# Substitutions in a nanobody against a Lokiarchaeota Roadblock/LAMTOR2 protein

The nanobody covered a patch made of a helix, a short strand and neighbouring loops on a Roadblock/LAMTOR2 domain-containing protein from a Candidatus Lokiarchaeota archaeon. This surface mixed charged and hydrophobic side chains with exposed backbone. All structures and binding outcomes here were computed, and none was measured in an experiment.

Target sequence: MSKAEIEPKLAGIMSEIAEVEGIVAFDPKGDVISGQTIGGDDVQKIAKTASDLLPRLTLLGSSIQKGSPREVTIGLTKGYAIIVFGTKYSIMCFVGEDAKTQLGLLSRQIKEIAN

Starting nanobody: EVQLVESGGGVVQPGGSLRLSCVASRITFRYNTMAWYRQTPGNQRDWLATIVSDRKKKYADSVKGRFTVSRDNAKNTVYLQMNSLRPEDTALYYCRDLQTQYWGQGTLVTVSS

Predicted complex (target, then binder):
Amino acid sequence: MSKAEIEPKLAGIMSEIAEVEGIVAFDPKGDVISGQTIGGDDVQKIAKTASDLLPRLTLLGSSIQKGSPREVTIGLTKGYAIIVFGTKYSIMCFVGEDAKTQLGLLSRQIKEIAN
Amino acid sequence: EVQLVESGGGVVQPGGSLRLSCVASRITFRYNTMAWYRQTPGNQRDWLATIVSDRKKKYADSVKGRFTVSRDNAKNTVYLQMNSLRPEDTALYYCRDLQTQYWGQGTLVTVSS
Repeated sequence: MSKAEIEPKLAGIMSEIAEVEGIVAFDPKGDVISGQTIGGDDVQKIAKTASDLLPRLTLLGSSIQKGSPREVTIGLTKGYAIIVFGTKYSIMCFVGEDAKTQLGLLSRQIKEIAN
Repeated sequence: EVQLVESGGGVVQPGGSLRLSCVASRITFRYNTMAWYRQTPGNQRDWLATIVSDRKKKYADSVKGRFTVSRDNAKNTVYLQMNSLRPEDTALYYCRDLQTQYWGQGTLVTVSS
């Protein structure tokens, strides 16, 4: 998908799902394609940090003979993050503590955009 | 290309109020997350408030209870209502489109006797 096609879809998730606190799309080098957060966060730093997980997750997937990573969900002390690794770009979304029940829906919606 | 134009800055006495406006052109404003920042000379721009929708907003601790962000999507405009102004609120105020990362040129607010 082009950047122009991605931006409206990310904005839709950000505006329509109350629990979403940020959503960031980035390329394999960790450079931001599009990103929005509610708290004024440094989206370039977020994207770079998220992209740096990929080599370690790839080693893990290989070590257990399950192939390349497609998705990771991270439980954190104040919330959750989901990262979907696409072939052209990846998408990270993060939510607060009270959004645990929304993670499955968010994962599905993010995967549809990242394809 | 996207343009953001802030207005409404001026000189006001401590305890006074101002309402800043930011008009966006050439974007699909309805879905864009908008934010306000301010900057004093020699310092980085400080985040103040973010608005996604009327029901989805966030404020920096330094302005909670005094500043209110709102938007009018029909006019492609975001507002910052500033109440109970203090001399330390003196700054250049910027709006920012967080989807496109564009900044406005800023509007000056001076709070002094």

Numbering runs sequentially along each chain rather than by an antibody scheme. Each step altered the parent, meaning the best design so far, and was compared with it. Substituted residues are always the binder's.

## Step 1: Thr50 to Ile, Lys56 to Val

In CDR2, Thr50 hydrogen-bonded to the backbone of target Ile38, and Lys56 to that of target Met14, Ile17 and Val20. Both also rested against Ile38. Predicted binding dropped, and the parent stayed. The variant could not be placed reliably, but neither new side chain can form hydrogen bonds, a plausible cause.

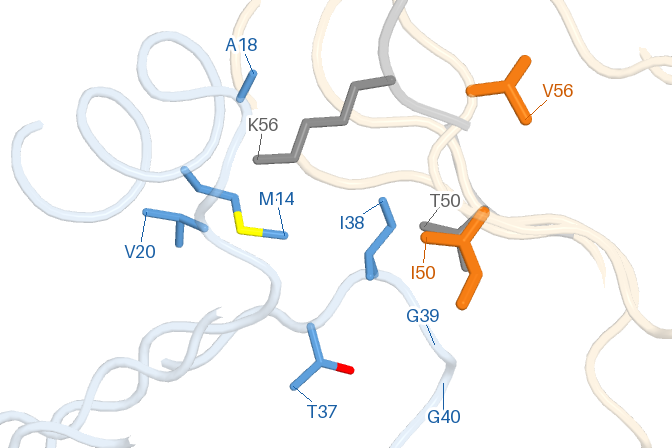
Thr50 to Ile and Lys56 to Val, overlaid on the parent's pose near target Met14, Val20 and Ile38, with old side chains gray, new ones orange and target residues blue. Here and below, any dashes link polar atoms that lie close in one sampled model; the text counts only contacts that most of the models share.

## Step 2: Lys56 to Leu, Lys58 to Tyr

Lys56 bonded to the target's backbone, while nearby Lys58 lay against target Ile38 and Gly39. The variant was expected to bind far more weakly than the parent and was dropped. Its pose was uncertain. Leucine lacks the amino group with which lysine engages backbone carbonyls, though tyrosine may also have contributed.

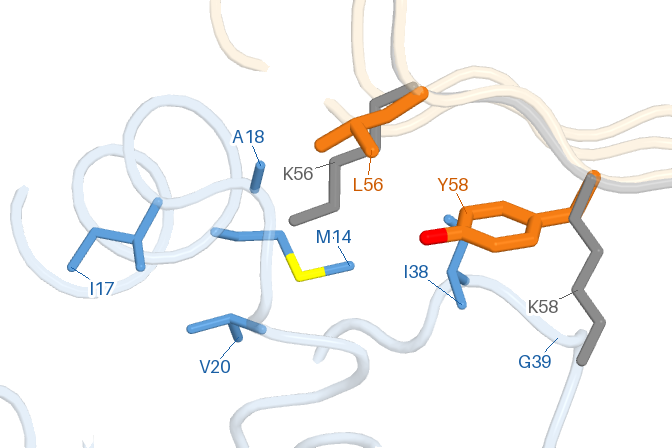
Lys56 to Leu and Lys58 to Tyr, overlaid on the parent's pose near target Met14, Ile17, Val20 and Ile38.

## Step 3: Asn32 to Met, Lys56 to Leu

Asn32 in CDR1 only grazed target Gln36, whereas Lys56 reached the backbone around target Ile17. With these substitutions, the modelled binder gripped much worse, and the parent remained. Again no dependable pose emerged. Losing Lys56 was common to all the variants so far, making it the likeliest cause.

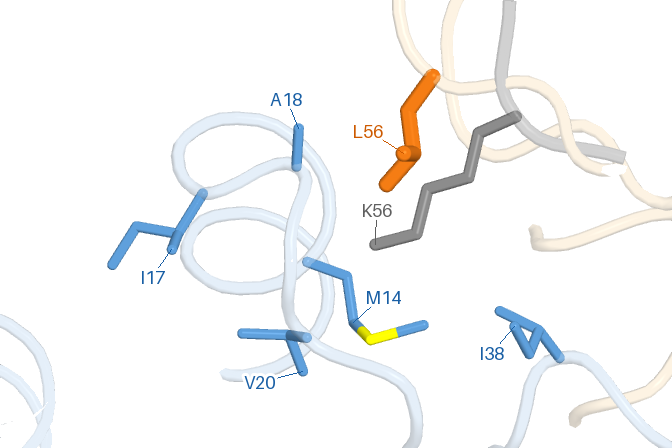
Lys56 to Leu near target Met14, Ile17 and Val20.

## Step 4: Leu98 to Asn, Gln99 to Asn

In CDR3, Leu98 skimmed the target strand from Gly35 to Thr37, and Gln99 hydrogen-bonded to target Gln36 and the backbone of Glu7. The predicted outcome was a large improvement, and the variant became the parent.

Asn98 bonded to the backbone of target Thr37 and Ile38, and both it and binder Arg96 met target Gly40. Asn99 merely leaned on Gln36, and binder Thr33 lost its backbone bond to that residue. An amide, which both donates and accepts hydrogen bonds, probably suited exposed backbone better than leucine did, although neither substitution was tried alone.

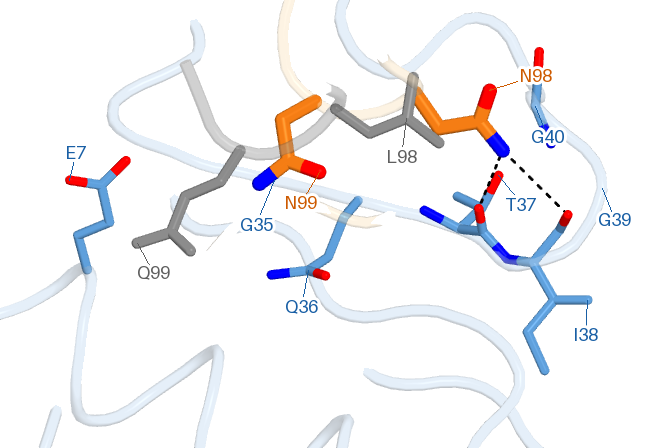
Leu98 to Asn and Gln99 to Asn beside target Glu7, Gln36, Thr37 and Ile38.

## Step 5: Thr50 to Met, Asn98 to Gly

Thr50 and Asn98 both hydrogen-bonded to the backbone of target Ile38. Replacing them seemed to diminish predicted affinity sharply, so the parent was kept. The variant's placement was unreliable, but neither replacement offered a side chain able to maintain those bonds.

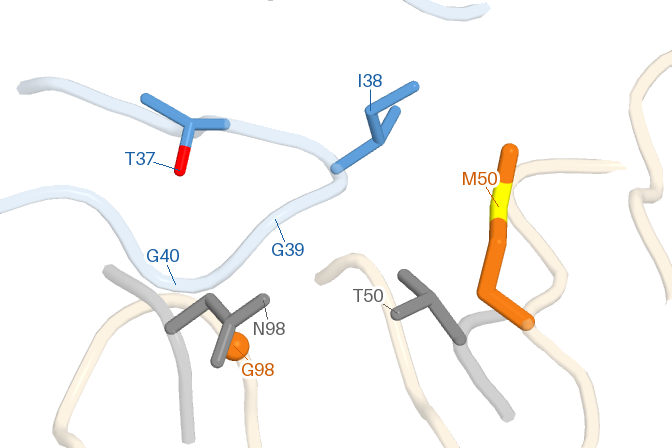
Thr50 to Met and Asn98 to Gly near target Thr37 to Gly40.

## Step 6: Thr33 to Gln, Asn98 to Thr

Thr33 in CDR1 touched and hydrogen-bonded to target Gln36, while Asn98 held the backbone just beyond. The pair appeared highly detrimental to modelled binding and was discarded. No trustworthy pose resulted. Both replacements were polar, suggesting that length and shape mattered too.

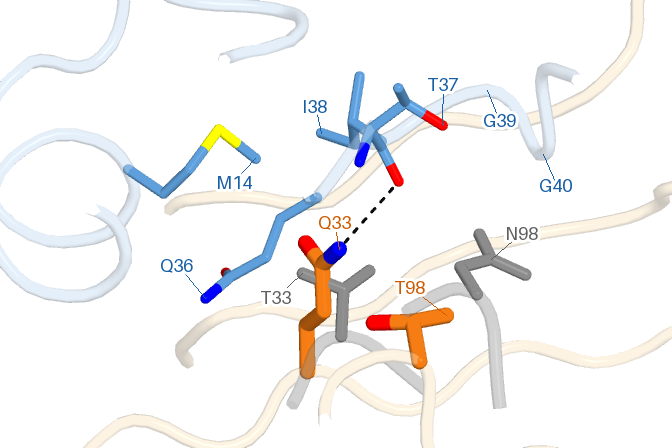
Thr33 to Gln and Asn98 to Thr near target Gln36, Thr37 and Ile38.

## Step 7: Val52 to Tyr, Gln101 to Arg

Val52 in CDR2 sat against Met14 and Ser15 of the target helix, and Gln101 in CDR3 hydrogen-bonded to target Gln44. Computed binding fell steeply, leaving the parent in place. With the pose in doubt, crowding of the helix by tyrosine was only one possible explanation.

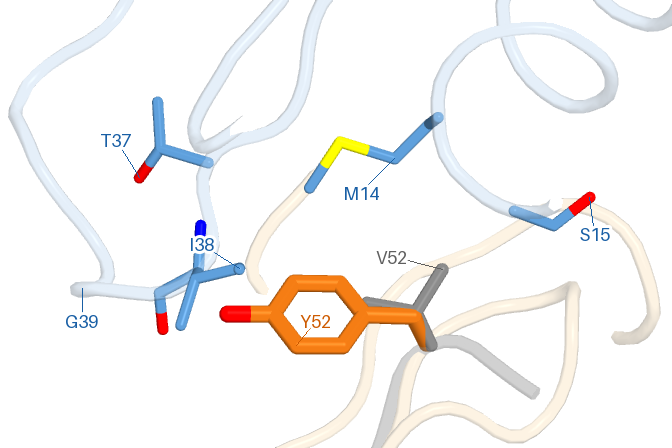
Val52 to Tyr, overlaid on the parent's pose near target Met14 and Ser15.

## Step 8: Arg96 to His, Asn99 to Gly

Arg96 in CDR3 lay against target Gly40 and bonded to its backbone, while Asn99 touched target Gln36. The variant was predicted to bind more weakly than the parent and was set aside.

His96 made no lasting contact, and Gly99 only brushed the target. The binder shifted, regaining Thr33's backbone bond but losing the one from Asn98 to target Ile38. Histidine was probably too short to replace arginine, and glycine may have loosened the loop.

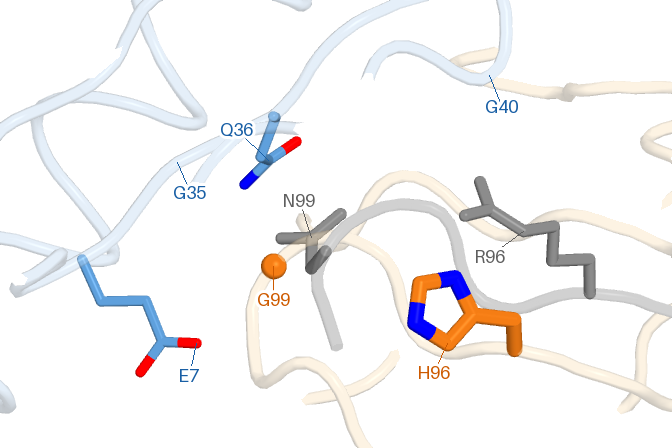
Arg96 to His and Asn99 to Gly near target Glu7, Gln36 and Gly40.

## Step 9: Tyr31 to Leu, Asn98 to His

Tyr31 in CDR1 covered target Glu7, Pro8 and Ala11, and its backbone bonded to target Gln36. Asn98 held the backbone of target Thr37 and Ile38. With both replaced, the predicted grip worsened, and the parent stayed.

Leu31 scarcely reached the helix, His98 kept only the Thr37 bond, and binder Arg96 let go of target Gly40. Leucine probably lacked the ring's broad surface, while histidine only partly mimicked asparagine.

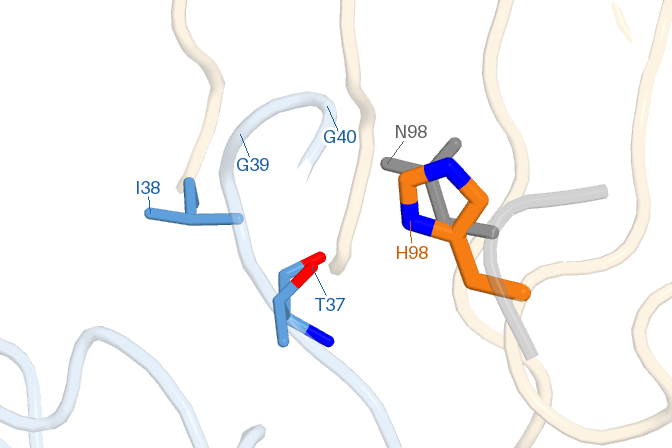
Asn98 to His near target Thr37, Ile38 and Gly40.

## Step 10: Tyr31 to Phe, Lys58 to Val

Tyr31 lay on the target helix, and Lys58 on target Ile38. The computed result was an improvement, and both substitutions were carried forward.

Phe31 and Val58 kept the same contacts as their predecessors, so the contacts did not explain the gain. Shedding a hydroxyl and a charge beside largely nonpolar surfaces may have helped.

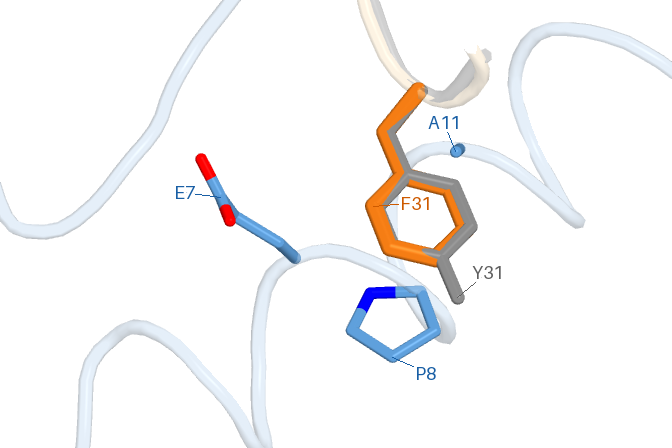
Tyr31 to Phe against target Glu7, Pro8 and Ala11.

## Step 11: Thr28 to Asp, Thr33 to Phe

Thr28 in CDR1 lightly touched target Glu7, and Thr33 bonded to target Gln36. The substitutions seemed to cut predicted affinity heavily and were not kept.

Asp28 had no stable contact. Phe33 reached target Met14 but lost the hydrogen bond, while binder Phe31 left target Ala11 and binder Arg96 lay less closely on target Gly40. The bulky ring may have displaced its neighbours.

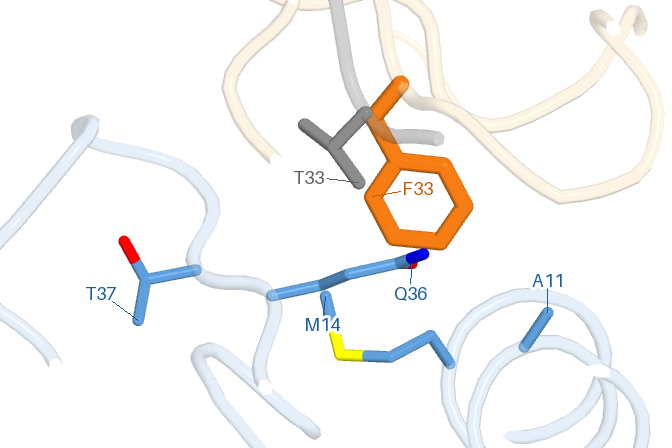
Thr28 to Asp was accompanied by Thr33 to Phe, shown here near target Ala11, Met14 and Gln36.

## Step 12: Thr33 to Leu, Asn99 to Thr

Thr33 and Asn99 both rested on target Gln36. Changing them appeared very harmful to modelled binding, and the parent remained.

Thr99 still touched Gln36, and Leu33 also reached target Met14 and Ile38. Framework Tyr37 of the binder gained a bond to the backbone of target Gly39, but Phe31 lost target Glu7 and Asn98 lost its bond to target Thr37. The added bulk apparently disturbed more useful contacts.

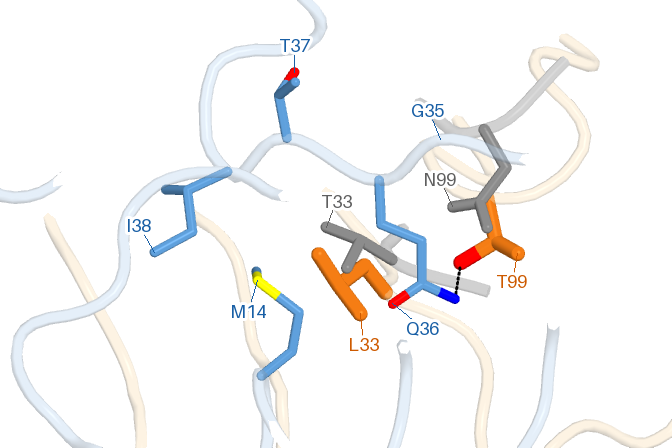
Thr33 to Leu and Asn99 to Thr near target Met14, Gln36 and Ile38.

## Step 13: Thr28 to Ser, Thr33 to Leu

Thr28 sat at the rim by target Glu7, and Thr33 against target Gln36. Predicted binding dropped sharply, so the variant was rejected.

Ser28 made no persistent contact. Leu33 again spread across the target, with the same losses at binder Phe31 and Asn98. This repetition with a different companion pointed to leucine as the cause.

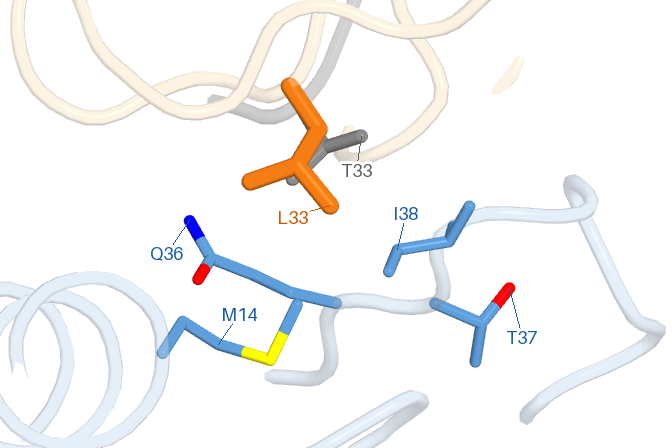
Thr33 to Leu near target Met14, Gln36, Thr37 and Ile38.

## Step 14: Phe31 to Trp, Thr33 to Ile

Phe31 covered target Glu7, Pro8 and Ala11, while Thr33 bonded to target Gln36. Much weaker binding was expected of this variant, and the parent was retained.

Trp31 preserved the ring's contacts. Ile33 touched Gln36 without a hydrogen bond, and binder Val52 lost target Ser15. These modest changes only partly explained the result, though both replacements added bulk.

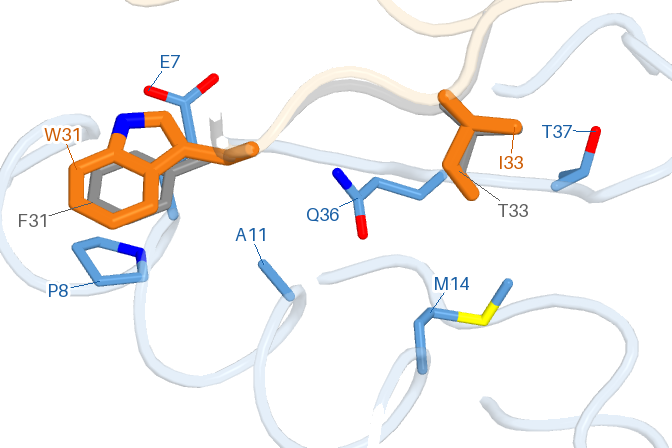
Phe31 to Trp and Thr33 to Ile near target Glu7, Pro8, Ala11 and Gln36.

## Step 15: Asn32 to Lys, Thr100 to Asp

Asn32 hardly met target Gln36, and Thr100 in CDR3 had no regular contact. With these substitutions, the modelled binder gripped better and became the parent.

Lys32 formed a salt bridge with target Glu7, and Asp100 with target Lys3. Binder Asn99 gained a hydrogen bond to Glu7, while Phe31 and Thr33 gave up some contact with Gln36. Each new charge also sat near a like charge on the target, but attraction presumably prevailed. Their separate contributions were unknown.

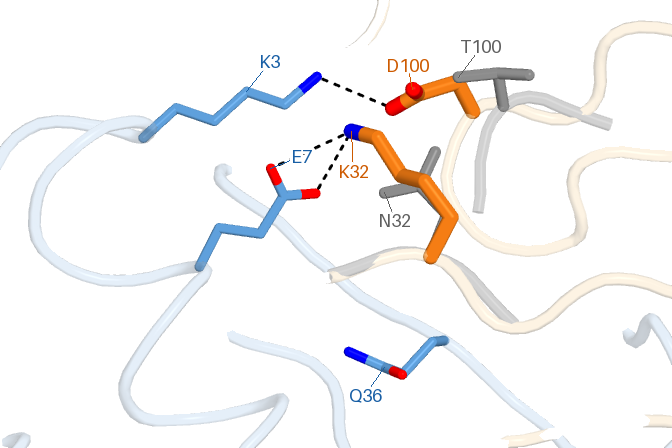
Asn32 to Lys and Thr100 to Asp near target Lys3 and Glu7.

## Step 16: Thr50 to Ala, Asn98 to Ala

Thr50 and Asn98 hydrogen-bonded to the backbone around target Ile38. The predicted effect on engagement was a large loss, and the parent stayed.

Both alanines made only faint contact, and binder Arg96 released target Gly40. New bonds from CDR1 to target Glu7 and Gln36 apparently could not make up for losing hold of the loop.

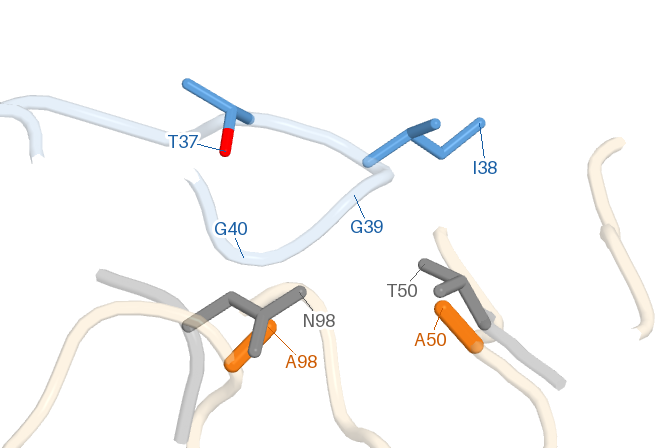
Thr50 to Ala and Asn98 to Ala near target Thr37 to Gly40.

## Step 17: Thr33 to Ala, Gln101 to Gly

Thr33 bonded to target Gln36, and Gln101 now only skirted target Asp41 to Val43. The pair seemed to leave predicted affinity about level, so the parent was kept.

Ala33 nestled against Gln36, and Gly101 had no steady partner. Hydrogen bonds were traded elsewhere: binder Ser53 gained one to target Ser15, for instance, while Asn98 lost its bond to target Thr37. Small size therefore probably mattered more at position 33 than the hydroxyl did.

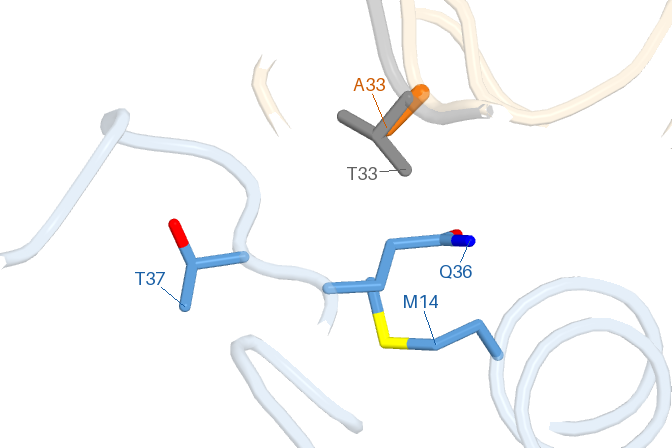
Thr33 to Ala near target Met14, Gln36 and Thr37.

## Step 18: Thr33 to Asn, Val52 to Leu

Thr33 bonded to target Gln36, and Val52 lay against target Met14 and Ser15. The substitutions appeared strongly detrimental to computed binding and were discarded. The pose was unresolved, but even slightly larger side chains may have crowded these sites.

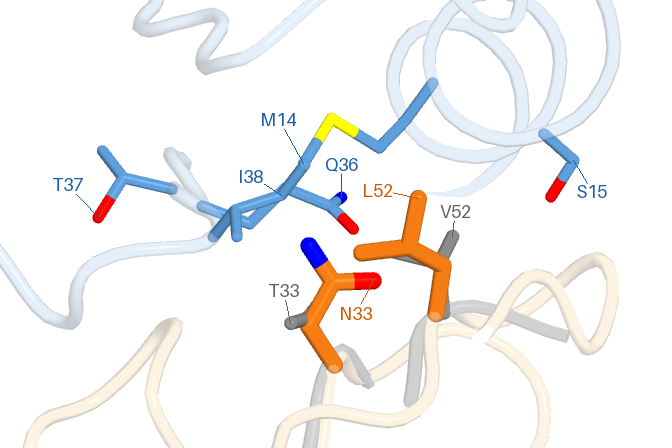
Thr33 to Asn and Val52 to Leu, overlaid on the parent's pose near target Met14, Ser15 and Gln36.

## Step 19: Arg96 to Lys, Asn98 to Gly

Arg96 bonded to the backbone of target Gly40, and Asn98 to that of target Thr37 and Ile38. Predicted binding fell a long way, and the parent remained.

Lys96 only grazed Gly40, and Gly98 lost touch with the target. Retaining a positive charge was evidently insufficient once both residues' hydrogen bonds had gone.

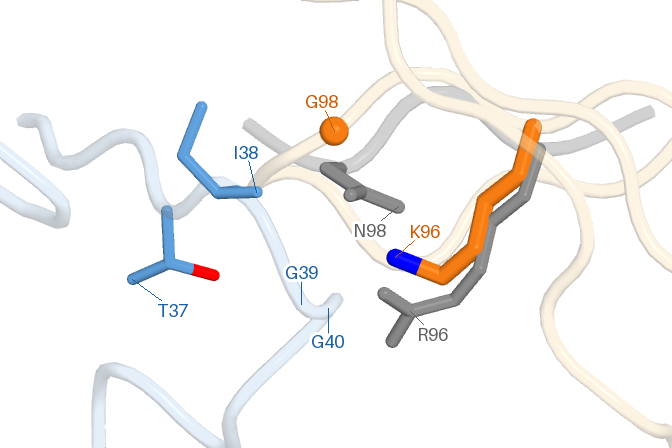
Arg96 to Lys and Asn98 to Gly near target Thr37, Ile38 and Gly40.

## The final design

The best design came from step 15 and carried Phe31, Lys32, Val58, Asn98, Asn99 and Asp100. It was predicted to bind far better than the starting nanobody, with a confidently modelled interface.

Final nanobody: EVQLVESGGGVVQPGGSLRLSCVASRITFRFKTMAWYRQTPGNQRDWLATIVSDRKKVYADSVKGRFTVSRDNAKNTVYLQMNSLRPEDTALYYCRDNNDQYWGQGTLVTVSS

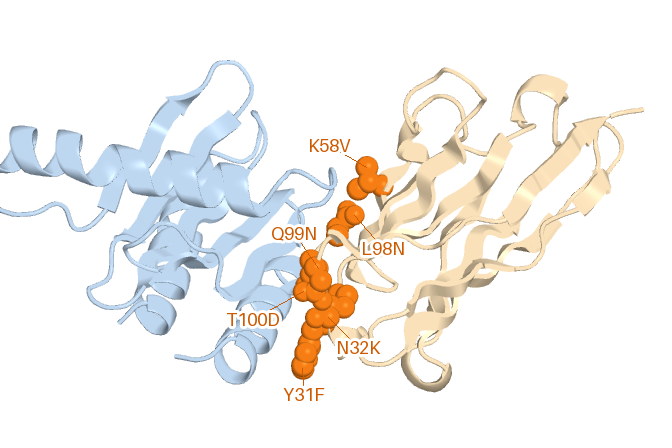
The final complex, with the target pale blue, the binder pale orange and side chains that differ from the start as orange spheres.

## What this target wants from a binder

The predictions favored polar side chains that reach the target's exposed backbone: binder Thr50, Arg96 and Asn98 along target Thr37 to Gly40, and binder Lys56 at target Met14, Ile17 and Val20. Every variant that replaced one of these fared worse.

They also favored a phenylalanine ring at binder position 31 over target Pro8 and Ala11, valines at 52 and 58 against target Met14 and Ile38, and Asn99 beside target Glu7 and Gln36. Binder Lys32 and Asp100 together complemented target Glu7 and Lys3.

They disfavored anything larger than threonine at binder position 33, added bulk at 52, and swapping backbone-binding groups for hydrophobic or shorter ones. Because substitutions came in pairs, these preferences are inferences, firmest where a position was changed repeatedly.